Substitutions in a minibinder against pyridoxamine 5'-phosphate oxidase

The target, pyridoxamine 5'-phosphate oxidase from Actinomycetota: MGQVYEQIDGKIRDFLMAQRVFFVATAPSGADGHVNVSPKGLTDSFAVIGPHQVAYYEYGGSGIETMAHLRENGRIVLMVCAFDGPPKIYRLHGRGEAVLAEDPRAAELIAHFPAPPHVGLRSIVVIDVTRVSDSCGYGVPLMSYEGDRDLLVRF

The 63-residue starting binder: SVEMWVEYFMQLLEKVKKAKDKGEKPSEIEIKVLYAILKKLKKEGYIEIYEKLKKMLEKVLNQ

Co-folded model of the target and the binder:
């Protein structure tokens, strides 16, 4: 059993910004719908805007399902874990909104990221974080980072 | 990196310039992003780069 934190503090922020992949889960409201889980792995595509707010660049793929679920109910969780160094898992629960790349609000959001978006940005998913928790992560295997795939960037 | 932000700025500026060269209305969103990048560069201490890019933007907007 892990801890629950009031906000994203500096230690949590540093951990989140150091990881190479994070996982996003959303679900429809209805009993017949499917839970969606999507990996997100583009370097510098994640931002901590403040102690209760994060965002990430969304380019497509399984993000279409994420956008549909966010429109329906807003429920979202980000899960981040360490594949090297000390084990740790963080979960950021909250309410998300997909801000389309064509929305004027997107211009202000982009400046919070460590890097600009690539060609093909569809939206920026902004999450108002309502719960921050951790767990030990002892079951997460050690892995070596070999680099990002570049196919999404090229298209 | 600052290089990535400069490259992105130049890409958007080119799109704004092409629209103005054709007599079309440039994207308001792209112009807002250009200004947001300038503000970020200035805040992060890249003053020489900020000044150069600001002059380039003003030239394009005033043509």

The site comprises a target helix carrying Pro104, Ala107, Ile110 and Ala111, and the proline-rich loop from Phe113 to Pro117. The binder's first helix lies against the loop, and its second mainly against the target helix. All structures and binding effects here are computed, not measured. Each round alters the incumbent, the best design so far.

The first round tries Trp5→Leu in the binder's first helix. The tryptophan rests on target Ile110, Pro114, Ala115 and Pro116 and hydrogen-bonds to the Pro114 backbone. Swap in leucine and predicted binding ends up far weaker. No reliable placement emerges, perhaps because leucine lacks the broad, flat face that suits proline rings.

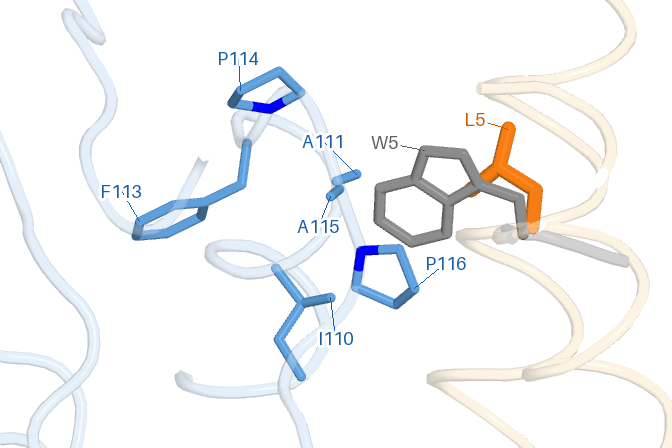
Trp5→Leu overlaid on the earlier pose near Ile110 and Pro114–Pro116, with the old side chain gray, the new orange and target residues blue. Dashes in these pictures mark polar contacts in a single prediction; the discussion ignores those that don't recur across predictions.

Next is Ala36→Leu in the second helix, where alanine grazes target Ala107 and Ala111. If leucine is introduced, the computed verdict is severe impairment. The binder has no convincing position, suggesting that the helices sit too close here for a larger side chain.

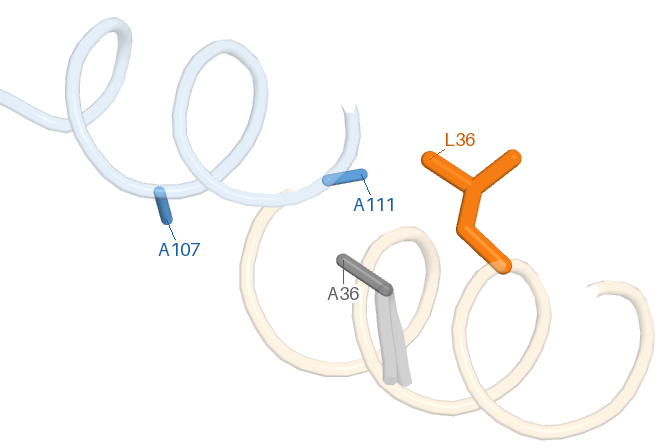
Ala36→Leu beside target Ala107 and Ala111.

Binder Tyr8 leans on target Pro116 and Pro117. The modelled interface after Tyr8→Lys is plausibly much less stable. Its geometry becomes uncertain; a flexible, charged chain is probably a poor replacement for a ring against two prolines.

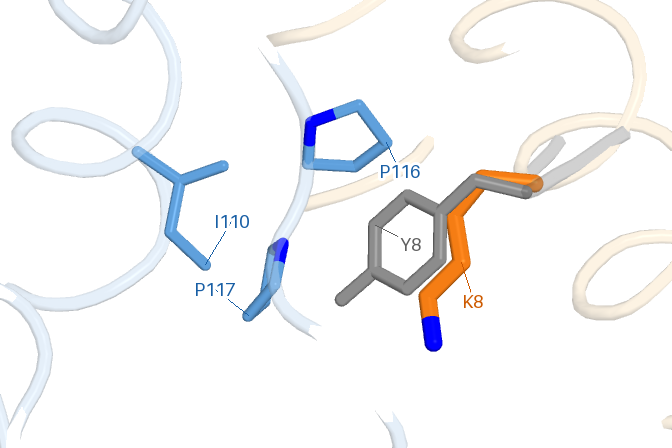
Tyr8→Lys near target Ile110, Pro116 and Pro117.

The following round pairs Trp5→Phe, facing the target loop, with Lys40→Gln. The lysine touches target Ala111 and hydrogen-bonds to the backbone of Ala111 and Phe113. This variant's predicted binding is far weaker than the incumbent's. No dependable complex forms in the model, and this round alone cannot apportion blame.

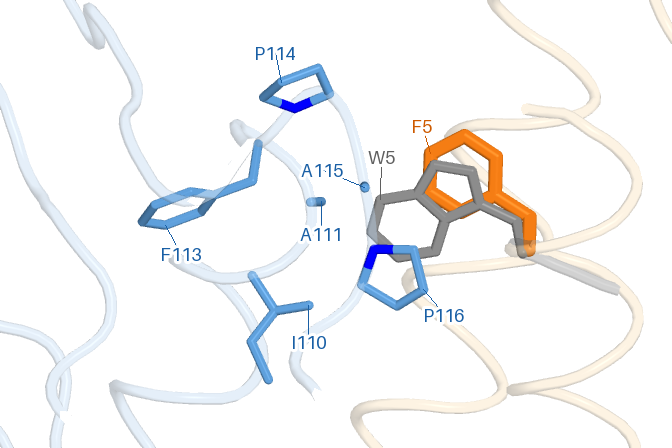
Trp5→Phe overlaid on the earlier pose near target Ile110 and Phe113–Pro116.

Now Trp5→Phe comes alone, removing the indole that hydrogen-bonds to target Pro114. Swap it in and the design ends up a stronger predicted binder, becoming the incumbent. Phe5 lies against Phe113, Pro114, Ala115 and Pro116, while binder Ser1 gains a backbone-to-backbone hydrogen bond with Pro114. An aromatic face apparently matters more than the indole's bond. This also implicates Lys40→Gln in the previous round: lysine's charged tip probably suits backbone carbonyls at the target helix's end better than a neutral amide does.

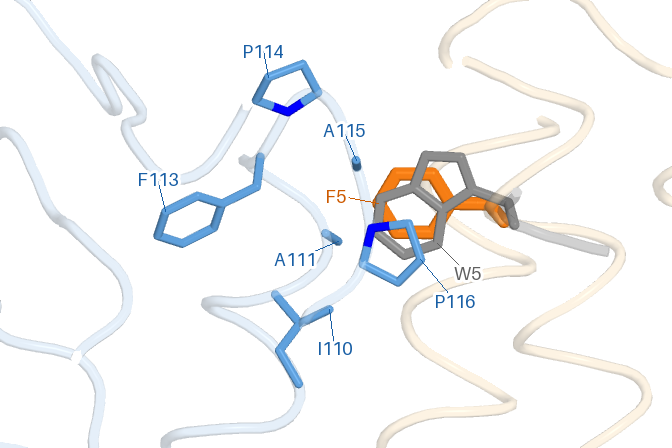
Trp5→Phe against target Ile110 and Phe113–Pro116.

Phe5→Lys with Lys40→Gln replaces both the ring on the loop and the side chain bonded to target Ala111 and Phe113. If these are introduced, the expected result is heavy impairment. The binder cannot be placed with confidence. Gln40 is already suspect, so the cost of Lys5 is unknown.

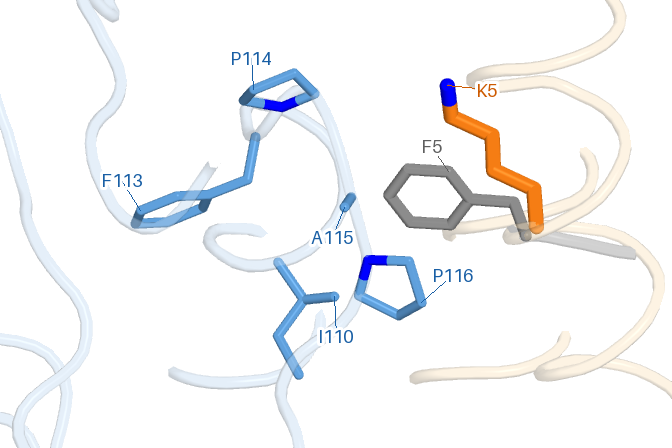
Phe5→Lys overlaid on the earlier pose near target Phe113–Pro116.

Binder Met4 touches target Pro116, and Val33 touches Ala107. The modelled interface after Met4→Gln and Val33→Ile is plausibly more stable, and both carry forward. Gln4 keeps the Pro116 contact, while Ile33 reaches Ile110 as well as Ala107. Isoleucine's extra carbon may fill a hydrophobic gap, though neither substitution is isolated.

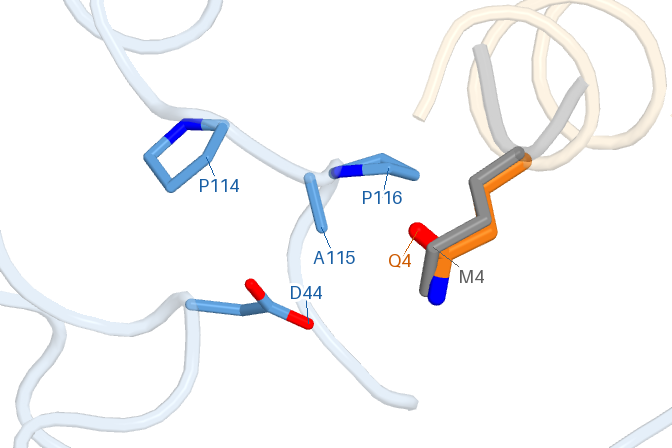
Met4→Gln near target Asp44 and Pro114–Pro116.

Lys32→Leu changes a second-helix residue lying on target Pro104. This variant's computed binding is stronger than the incumbent's, and it takes over. Leu32 still touches Pro104, and binder Ile29 shifts from Glu102 to Ala107. A compact nonpolar side chain probably suits the proline better and helps seat the helix.

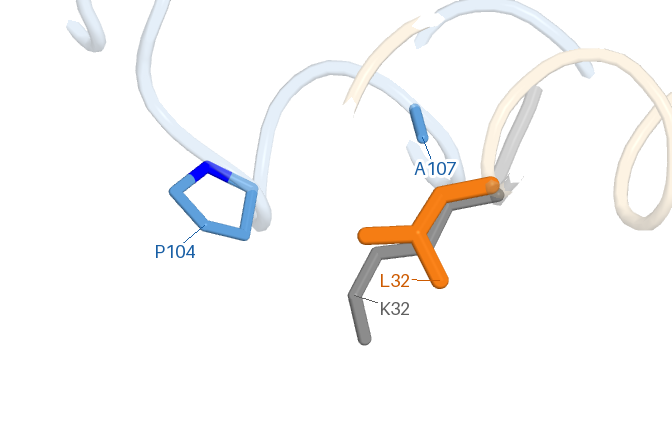
Lys32→Leu beside target Pro104 and Ala107.

The same position, resting on Pro104, next receives Leu32→Thr. Swap in threonine and predicted binding ends up weaker, so leucine stays. Thr32 touches Ala107 instead, and Ile29 leaves Pro104 and Ala107 for Glu102. The shorter, more polar residue seems unable to keep Pro104 covered.

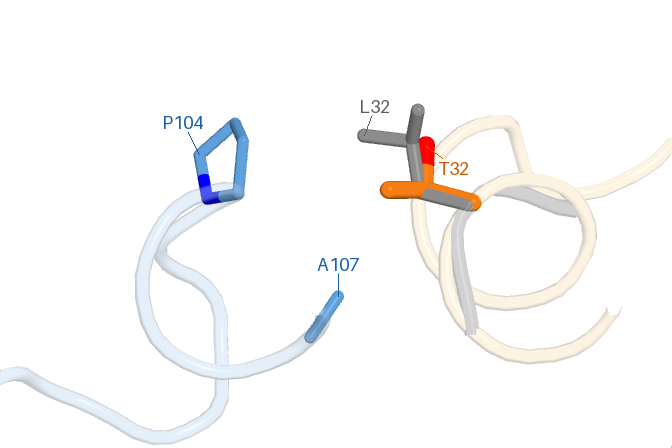
Leu32→Thr beside target Pro104 and Ala107.

Binder Ala36 now brushes target Ala107, Glu108 and Ala111. If Ala36→Met is introduced, the computed verdict is severe impairment. No trustworthy arrangement appears. Flexible methionine fares like branched leucine, which points to size as the problem.

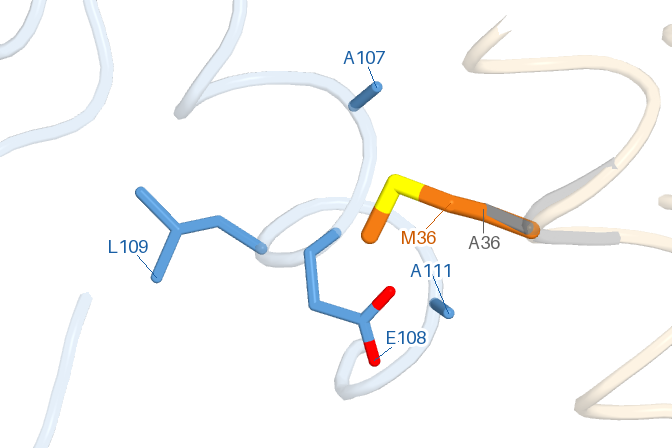
Ala36→Met overlaid on the earlier pose near target Ala107, Glu108 and Ala111.

Gln4→Met and Tyr8→Phe alter two binder residues on target Pro116, with Tyr8 also meeting Pro117. The modelled interface afterward is plausibly less stable, and neither is kept. Both residues retain the same partners, so the contacts do not explain the decline. Either the glutamine's amide or the tyrosine's hydroxyl could matter.

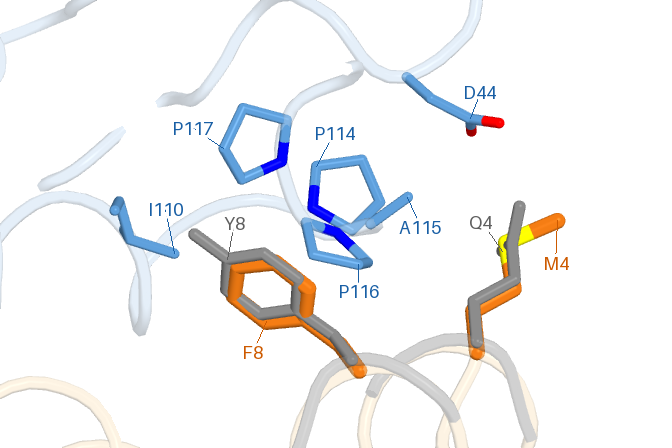
Gln4→Met and Tyr8→Phe near target Pro114–Pro117.

Phe5→Thr replaces the ring spanning target Phe113 through Pro116. This variant's predicted binding falls far below the incumbent's. The model finds no settled binding mode, and together with leucine this suggests that position 5 needs an aromatic surface.

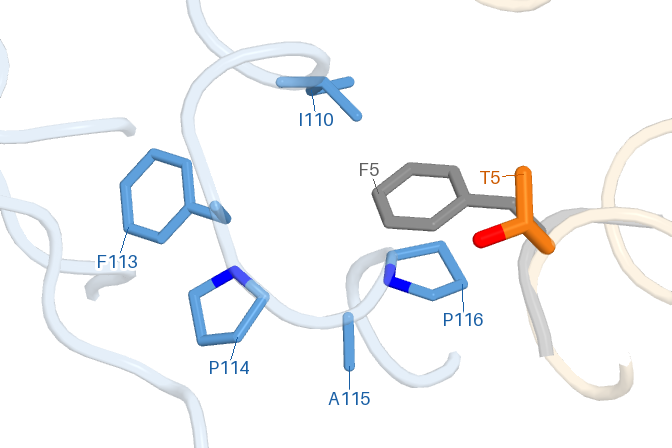
Phe5→Thr overlaid on the earlier pose near target Phe113–Pro116.

Binder Ile29 and Leu32 share target Pro104, and Ile29 also touches Ala107. Swap in Ile29→Val and Leu32→Ile and the design ends up a much weaker predicted binder. Ile32 touches Pro104 and Ala107, but Val29 contacts only Glu102. The patch seems sensitive to shape as well as hydrophobicity, although either change could be responsible.

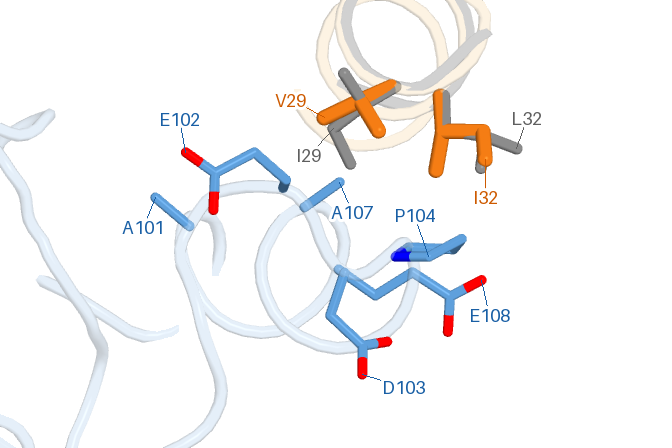
Ile29→Val and Leu32→Ile near target Glu102, Pro104 and Ala107.

Leu32→Met, on target Pro104, comes with Lys39→Leu, where lysine only skims Glu108. If both are introduced, the expected verdict is major impairment. Met32 keeps Pro104, but Ile29 loses Ala107 and Leu39 has no persistent target contact. Altered packing or a lost attraction between Lys39 and Glu108 might account for it.

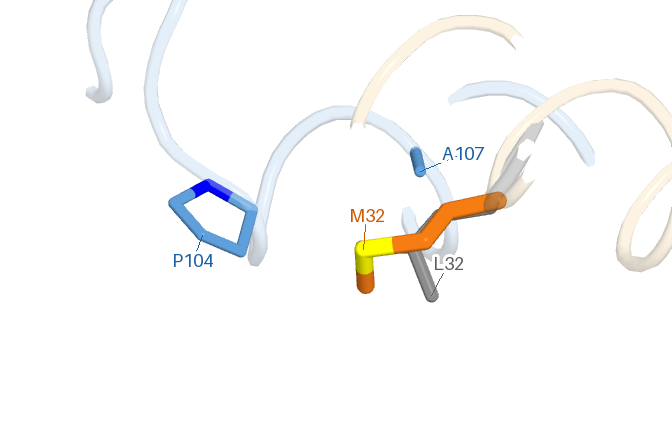
Leu32→Met beside target Pro104 and Ala107.

Ile29→Thr and Ile33→Val shrink the binder residues that together cover target Pro104, Ala107 and Ile110. The modelled interface afterward is plausibly far less stable. Thr29 moves to Glu102 and hydrogen-bonds to its backbone, while Val33 keeps only Ala107. The new bond apparently cannot repay the nonpolar contact lost across the pair.

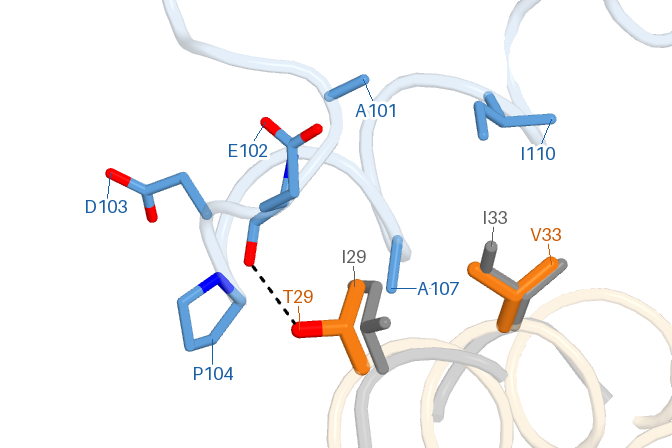
Ile29→Thr and Ile33→Val near target Glu102, Pro104, Ala107 and Ile110.

Phe5→Gly and Tyr8→Ile remove both binder rings lying along target Phe113 to Pro117. This variant's computed binding is far weaker than the incumbent's. Its position on the target is unresolved, probably because little remains to cover the prolines, and glycine may also loosen the helix.

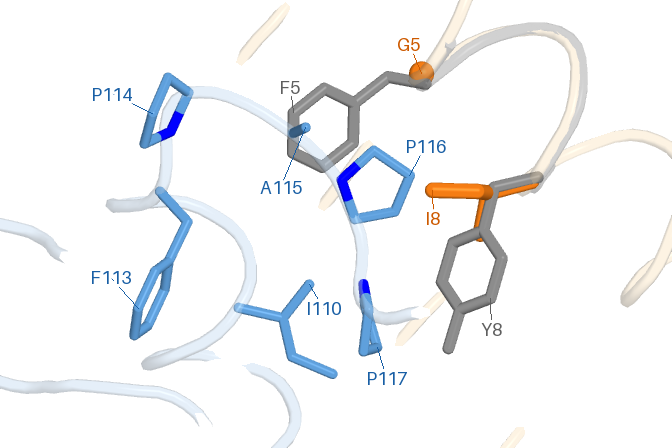
Phe5→Gly and Tyr8→Ile overlaid on the earlier pose near target Phe113–Pro117.

The best design is therefore the incumbent from round eight, carrying Met4→Gln, Trp5→Phe, Lys32→Leu and Val33→Ile. Its interface is modelled confidently, and its predicted binding is far better than the starting binder's.

Its sequence: SVEQFVEYFMQLLEKVKKAKDKGEKPSEIEILILYAILKKLKKEGYIEIYEKLKKMLEKVLNQ

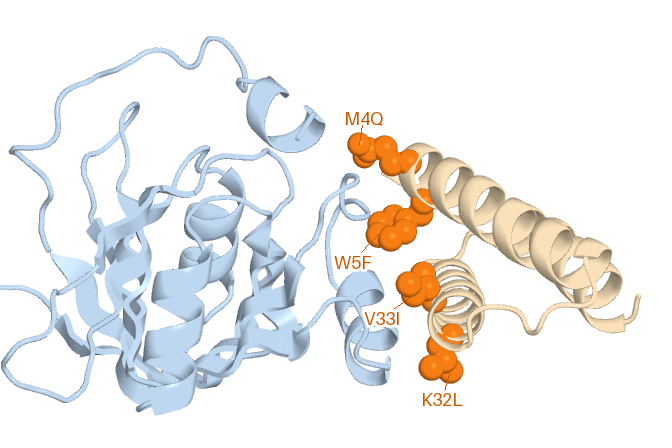
The final complex, with the target pale blue, the binder pale orange and side chains that differ from the start as orange spheres.

Against this target's proline-rich loop, the predictions favor aromatic rings: phenylalanine at binder position 5 and tyrosine at 8, with Gln4 alongside and the Ser1 backbone bonded to Pro114. Against target Pro104, Ala107 and Ile110, they favor the closely fitted nonpolar trio of Ile29, Leu32 and Ile33, although the evidence for positions 4, 29 and 33 comes only from paired substitutions. They also favor keeping Lys40 to hydrogen-bond to the backbone of target Ala111 and Phe113, and a small alanine at 36. The changes they argue against are bulk at 36, nonaromatic residues at 5 or 8, glutamine at 40, and shorter or more polar side chains in the trio.